# Minibinder swaps against a MobB domain protein

The target was a bacterial molybdopterin-guanine dinucleotide biosynthesis protein B (MobB) domain-containing protein.

Target sequence: MKIVVISGAHKGVGKTALARKILKNLKGFGAIKTTISKENISITSKDEAIEVPGKDTALLKEAGAEKVALITSPRKDLGWALKVALGMVSGCKGVIIEGTSVLNHVKSDVAILIKAEGKKTKESAKKALKKVDLVISSNEFDKAVRFVKEKIK

Starting binder: MKKLSYKERLEKMKKLLSGSKKKRKKFLRKAAKEAGVDDSKLSDENLEKLQAFFYLFMNSEDGKVPENFLELFDLSQEEFERMEKIAEKYLKKN

Folding the sequences together gives this model.
């Protein structure tokens, strides 16, 4: 199973939008969305949680994800939560995982970082730069799609 | 009442899993011992795999985990069967 990670340097940089664009260009892929919470742990692929109109998970399913899992967890629990979500989307040819801390817990075939235009690189983002294969701005999604397609042939 | 519903089992497991890492490890080691599994084989990595197995087993309507779980987590058939035994015994006890 091929693993594509989409990370963002800032909130709202378009991780879901890029994931949707990649999904429309790949067949047989699932998706995992991660959300950090201080107290709550929830890992689910149930349709009633995934297919809520307007939610990011519903948009990922609409874009062509065969299976979608949603993680809500504290950072300390992300490692085992990812193992669970990978089990929930098993059988797919690959998976797109969106989230900032994911690279600390999974070996990816492709890792992309989205940064906001005109903002200085934070120290935490500099560490992520060492783990990613491609860095793009939010207006370079077509570049990222081509890169992913070339890497996972 | 007589047997925990799927939602009730999930909620109980969520409470156990939301505790400290020490409490989670203690619970999982106890569950393994009650199922007759050798505690010396439970590294931290194996406990995380067992934790993930429990979550998937409890979220399944038919008690099945994905068929590729062994490959996904680099498990032997013997390790997988131990995890099944632990999960089934834990659920049957309640």
């Amino acid at each position: 199973m091929k693993i594509v990670v989409i990370s963002g340097a800032h909130k709202g940089v378009g991780k879901t939008a890029l994931a949707r664009k990649i999904l429309k260009n790949l067949k047989g892929f699932g998706a995992i969305k991660t959300t950090i919470s201080k107290e709550n742990i929830s890992i689910t692929s149930k349709d009633e949680a995934i297919e809520v109109p307007g939610k990011d998970t519903a948009l990922l399913k609409e874009a062509g994800a065969e299976k979608v899992a949603l993680i809500t967890s504290p950072r300390k629990d992300l490692g085992w939560a990812l193992k669970v979500a990978l089990g929930m989307v098993s059988g797919c040819k690959g998976v797109i995982i969106e989230g900032t801390s994911v690279l600390n817990h999974v070996k990816s075939d492709v890792a992309i970082l989205i940064k906001a235009e005109g903002k200085k690189t934070k120290e935490s983002a500099k560490k992520a730069l060492k783990k990613v294969d491609l860095v793009i701005s939010s207006n370079e999604f077509d570049k990222a799609v081509r890169f992913v397609k070339e890497k996972i042939k | 009442m007589k047997k925990l519903s799927y939602k009730e089992r999930l909620e109980k497991m969520k409470k156990l899993l939301s505790g400290s890492k020490k409490k989670r490890k203690k619970f999982l080691r106890k569950a393994a011992k009650e199922a007759g599994v050798d505690d010396s084989k439970l590294s931290d990595e194996n406990l995380e795999k067992l934790q993930a197995f429990f979550y998937l087993f409890m979220n399944s309507e038919d008690g099945k985990v994905p068929e590729n779980f062994l490959e996904l987590f680099d498990l032997s058939q013997e390790e997988f069967e131990r995890m099944e035994k632990i999960a089934e015994k834990y659920l049957k006890k309640n």

All structures and binding effects described here were computed, and none has been tested by experiment.

## S20T

With S20T present, the binder's hold on the target was predicted to tighten. Position 20 lay in a binder loop, and neither serine nor threonine made a steady contact with the target. Threonine's extra methyl group may have restricted the loop, but the contacts did not explain the gain. This mutant became the parent, the design on which the following swaps were made and judged.

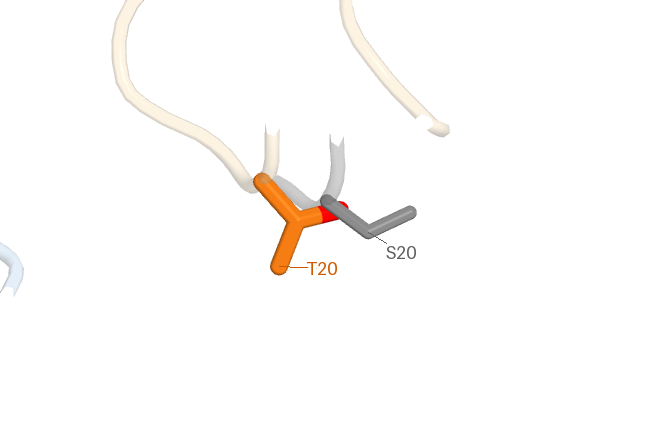
S20T, with the old binder laid onto the new pose, the old side chain gray and the new one orange; target residues, blue in these close-ups, are too distant to appear. Throughout, dashed lines are the polar contacts of just the one model drawn; the description keeps to bonds found in a majority of the models.

## E48Y

According to the structural model, E48Y decreased binding. The parent's Glu48, in helix 3, rested against the target's Trp80, whereas the mutant could not be placed reliably on the target. Aromatic rings often pair well, but a rigid tyrosine may have fitted beside this tryptophan less easily than a flexible glutamate. The swap was dropped.

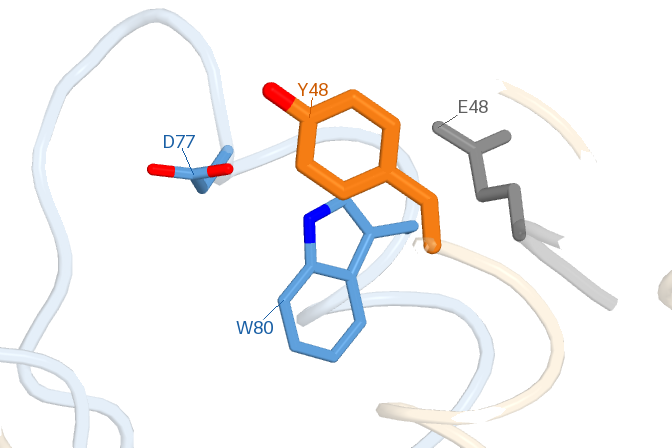
E48Y with the target's Asp77 and Trp80.

## L56D

L56D made for a far worse binder in the predictions. Leu56, in the binder's helix 3, nestled against Val84, Gly87 and Met88, a nonpolar patch on a target helix. With aspartate, no dependable binding arrangement emerged. A short, charged side chain would cover less of the patch and shed water without finding a polar partner, which probably accounted for the loss. Leucine stayed.

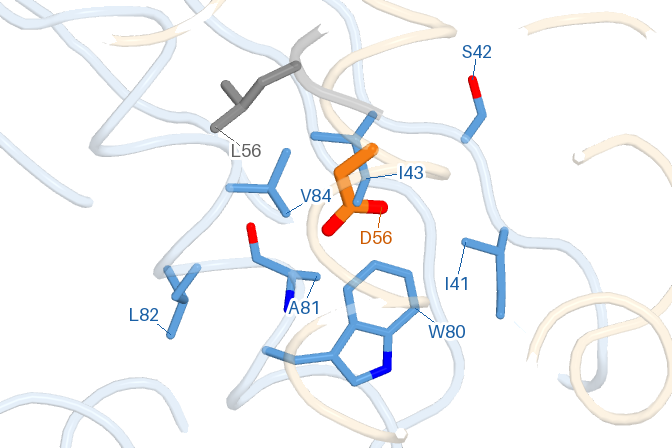
L56D laid onto the parent's pose, with the target's Ile41, Ser42, Ile43, Trp80, Ala81, Leu82 and Val84.

## L56M

With L56M in place, the binder's grip was expected to stay about the same. Methionine touched the same target residues as leucine: Val84, Gly87 and Met88. Elsewhere, the binder's Asn59 gained a hydrogen bond to the target's Thr44, while its Pro66 lost contact with the target's Gly87. Set beside the aspartate result, this suggested that the patch needed a nonpolar side chain of roughly leucine's size, with some freedom in shape. The parent was retained.

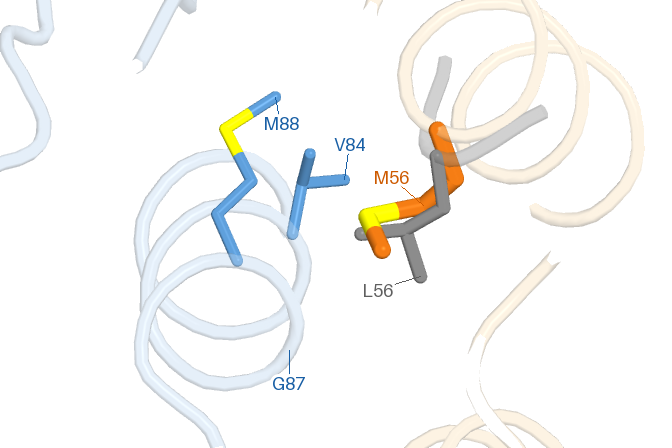
L56M with the target's Val84, Gly87 and Met88.

## S18N

The model indicated that S18N decreased binding. Ser18, in a binder loop, only grazed the target's Ile41, and the mutant's position on the target was uncertain. The larger amide may have crowded that spot or altered the loop, though so faint a contact offered little explanation. Serine was kept.

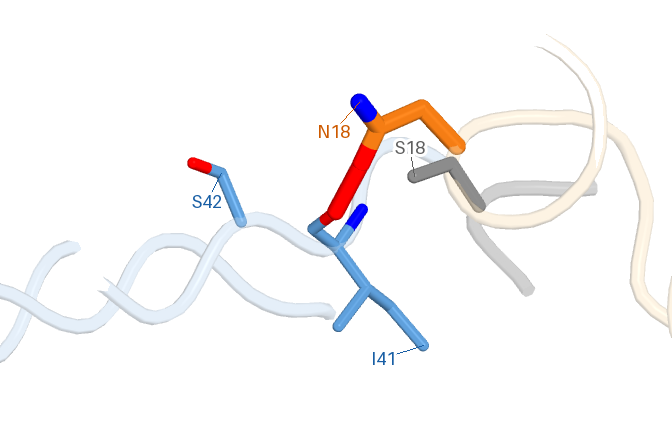
S18N with the target's Ile41 and Ser42.

## N59D, E61R and L72P

Together, N59D, E61R and L72P made for a far worse predicted binder. In the parent, Asn59 in helix 3 hydrogen-bonded to the backbone and side chain of the target's Ser45 and leaned on its Met88. The binder's Glu61, in a loop, brushed the target's Lys46, and its Leu72, in helix 4, met the target's Leu86. The mutant yielded no trustworthy complex.

Each swap had a plausible cost. Aspartate lacks asparagine's hydrogen-bond donor, arginine would bring positive charge near the target's Lys46, and proline tends to disrupt helices. Their effects could not be separated, and all were discarded.

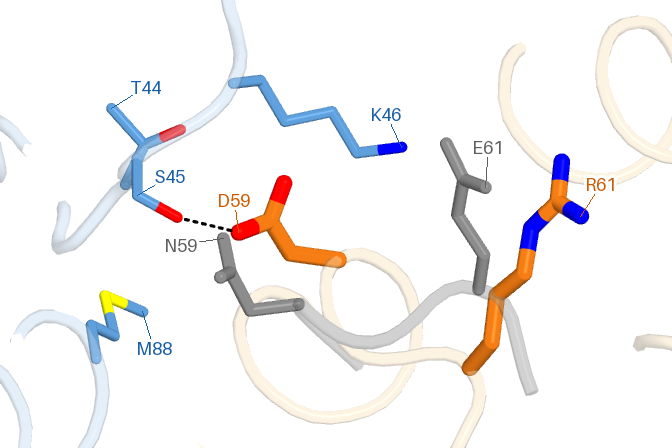
N59D and E61R with the target's Thr44, Ser45, Lys46 and Met88.

## S5T, A31Q and Y55L

Given S5T, A31Q and Y55L together, the modeled hold on the target tightened. Binder positions 5, in a loop, and 31, in helix 2, had no lasting target contact before or after. In helix 3, Tyr55 had lain against the target's Ile43 and Trp80, and Leu55 lay against Trp80 and Val84 instead. The binder's Ala52 also gained contact with Trp80, and the backbone of its Glu48 formed a hydrogen bond to that residue.

The smaller leucine may have let helix 3 settle more closely around the tryptophan, but no mutant isolated it, so the credit belonged to the group. All three swaps entered the parent.

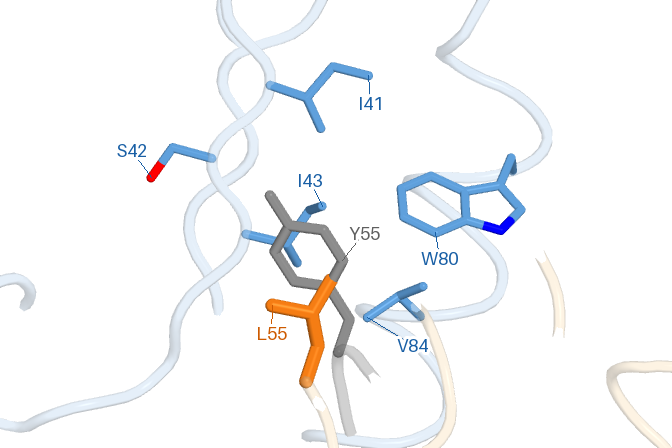
Y55L with the target's Ile41, Ser42, Ile43, Trp80 and Val84.

## E48F

According to the model, E48F greatly decreased binding. The backbone of the parent's Glu48 hydrogen-bonded to the target's Trp80, and the mutant found no convincing placement. Phenylalanine has the same backbone groups, so the likelier problem was its ring obstructing the close approach to the tryptophan. This agreed with the tyrosine result, and glutamate remained.

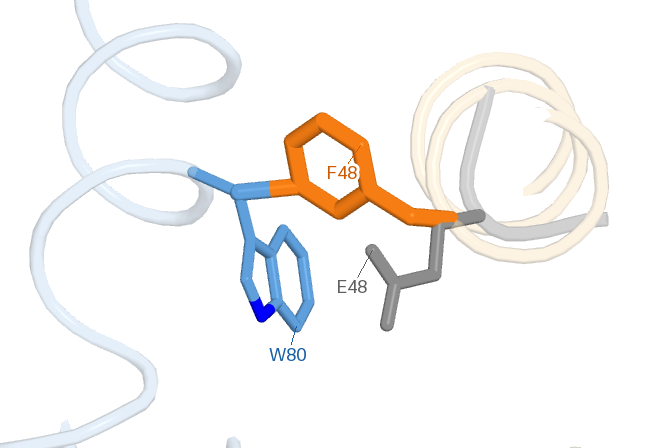
E48F with the target's Trp80.

## A87L

Against the target, A87L made for a better binder in the calculations. Position 87, in the binder's helix 5, formed no persistent target contact as either alanine or leucine. Elsewhere, the binder's Asn59 gained a hydrogen bond to the target's Thr44, and its Pro66 came against the target's Ser90. Leucine may have filled space within the binder and shifted its binding face indirectly. The swap was carried forward.

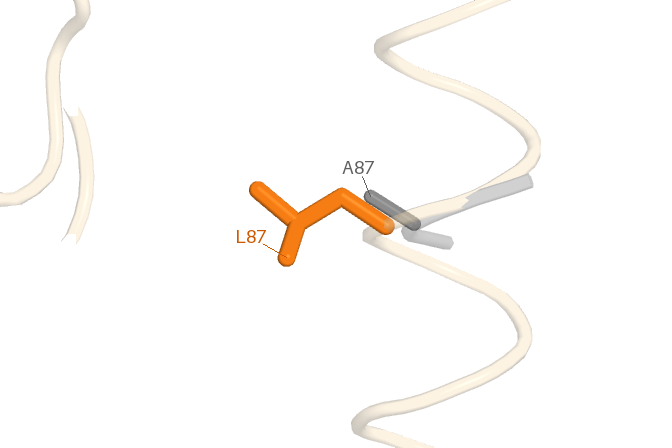
A87L, with no target residue near enough to be drawn.

## A52Y

With A52Y present, the binder's hold was predicted to loosen sharply. Ala52, in helix 3, sat directly against the target's Trp80, and the tyrosine mutant could not be positioned with any certainty. Where a single methyl group already reaches the target, there is probably little room for a phenol ring. Alanine was kept.

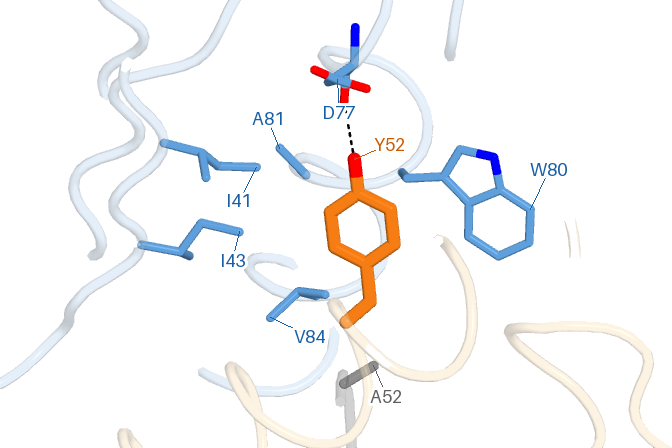
A52Y with the target's Ile41, Ile43, Asp77, Trp80, Ala81 and Val84.

## F80Y

In the structural model, F80Y left binding essentially unaffected. The swap added a hydroxyl in the binder's helix 5, where neither ring engaged the target steadily. The binder's Lys21 gained a salt bridge with the target's Asp77, while its Asn59 lost a hydrogen bond to the target's Ser45 and its Pro66 left the target's Ser90. These changes may have offset one another. The parent stayed as it was.

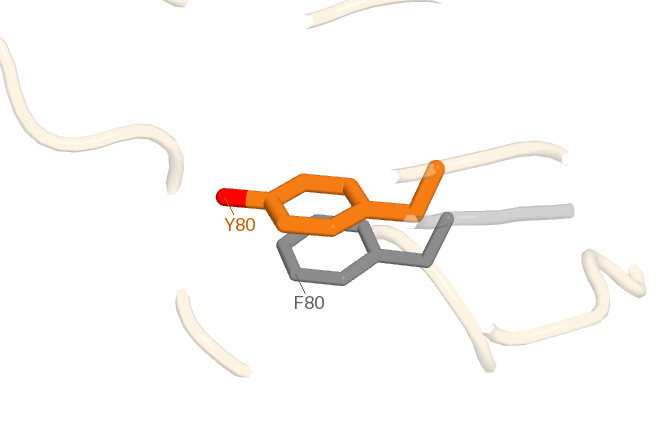
F80Y, with no target residue within drawing range.

## L56D in a later parent

Made in the parent that now included S5T, A31Q, Y55L and A87L, L56D again gave a far worse predicted binder. The binder's Leu56 still covered the target's Val84, Gly87 and Met88, and aspartate once more left the complex poorly defined. The intervening swaps had apparently done nothing to ease the need for a nonpolar residue here. The mutant was set aside.

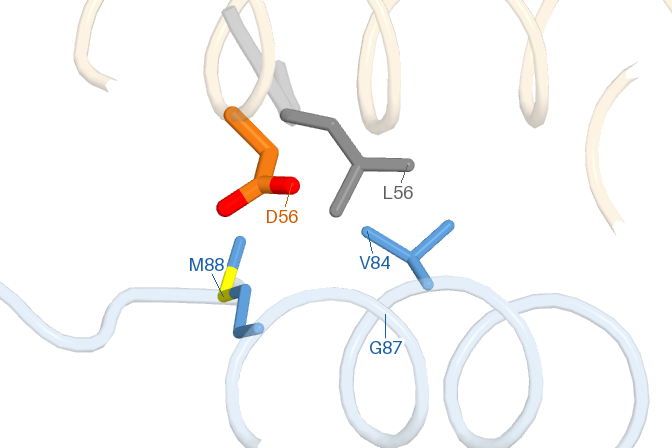
L56D laid onto the parent's pose, with the target's Val84, Gly87 and Met88.

## R24E, E48D and F73V

When R24E, E48D and F73V were combined, the expected grip on the target loosened greatly. In the parent, Arg24 in helix 2 skimmed the target's Ile41, the Glu48 backbone bonded to the target's Trp80, and Phe73 in helix 4 lay across the target's Lys83 and Val84. The mutant had no reliable bound structure.

Valine would cover less surface than phenylalanine, and aspartate is shorter than glutamate and less suited to a helix. R24E also reversed a charge that had paired with the target's Asp77 in the starting design. Any of these could have contributed, and none was adopted.

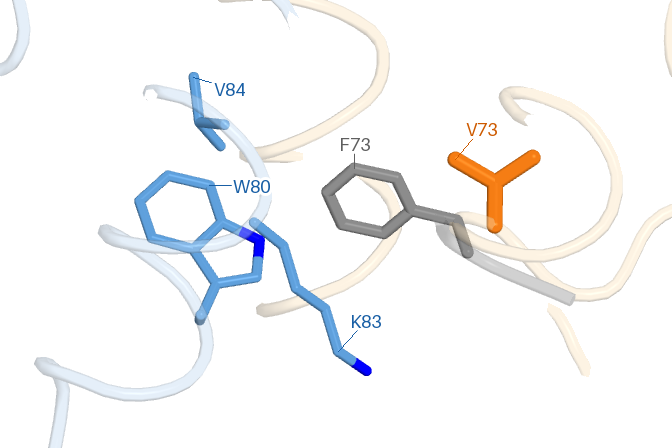
F73V laid onto the parent's pose, with the target's Trp80, Lys83 and Val84.

## M58L, R82K and E88K

According to the model, M58L, R82K and E88K together left binding about where it was. Binder position 58, in helix 3, hydrogen-bonded to the target's Lys46 through its own backbone, which leucine supplied just as methionine had. Positions 82 and 88, in the binder's helix 5, stayed clear of steady target contact. The binder's Asn59 lost a hydrogen bond to the target's Ser45, with little apparent net cost. The parent was unchanged.

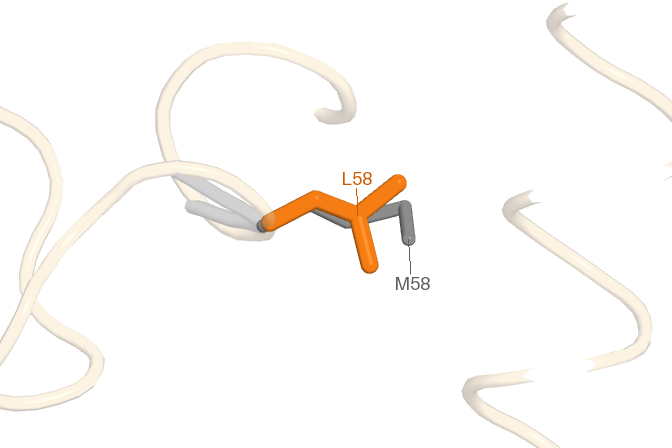
M58L, with no target residue drawn.

## K23E

K23E made for a far better predicted binder. Position 23, in the binder's helix 2, had no stable target contact with either charge. Helix 1, however, gained contacts: Tyr6 and Leu10 met the target's Lys46, and Leu17 met its Ile41. Meanwhile, the binder's Leu55 lost touch with the target's Val84, Asn59 with Thr44, and Pro66 with Ser90.

Lys23 had sat in a run of positively charged binder residues. Glutamate may have eased repulsion there and steadied the start of helix 2, helping helix 1 lie against the target, although the contacts could not establish this. The swap was kept.

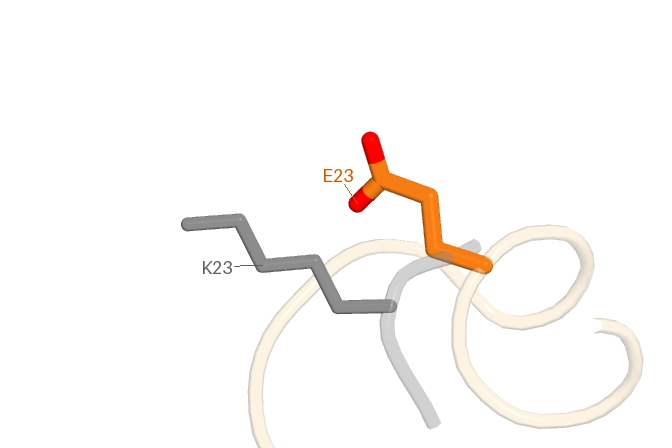
K23E, with no target residue close enough to appear.

## The resulting design

The K23E mutant was the best design overall, carrying S5T, S20T, K23E, A31Q, Y55L and A87L. It was predicted to bind far better than the starting binder, and its interface was modeled with confidence.

Final binder: MKKLTYKERLEKMKKLLSGTKKERKKFLRKQAKEAGVDDSKLSDENLEKLQAFFLLFMNSEDGKVPENFLELFDLSQEEFERMEKILEKYLKKN

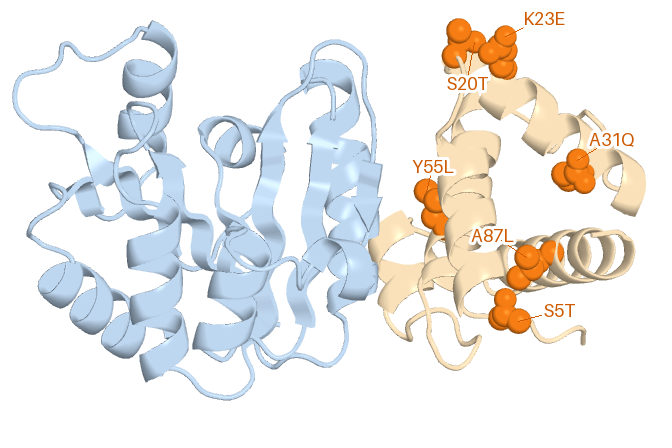
The final complex, with the target pale blue, the binder pale orange and the side chains that differ from the start shown as orange spheres.

## What the target wanted from a binder

The predictions favored a close, largely nonpolar fit along the target helix running through Trp80 to Met88. The binder's Glu48, Gln51, Ala52 and Leu55 surrounded Trp80, with a small side chain preferred at 52 and glutamate preferred over aromatics at 48. Position 56 needed a nonpolar residue, leucine or methionine, over the target's Val84, Gly87 and Met88. The binder's Pro66, Leu72 and Phe73 extended this cover to the target's Gly87, Leu86, Lys83 and Val84, though none was varied alone.

Along the target's Ile41 to Glu48 stretch, the best model used hydrogen bonds from the binder's Asn59 to Ser45 and from its backbone at 58 and 59 to Lys46. Tyr6, Leu10, Met13 and Leu17 in helix 1 added mostly nonpolar contact along the same stretch. Separately, the binder's Lys21 paired with the target's Asp77.

The predictions argued against aromatic rings at binder positions 48 and 52, aspartate at 56 and asparagine at 18. They favored keeping the central contacts intact while adjusting the binder behind them, as with Thr20, Glu23 and Leu87, each of which improved modeled binding without steadily touching the target.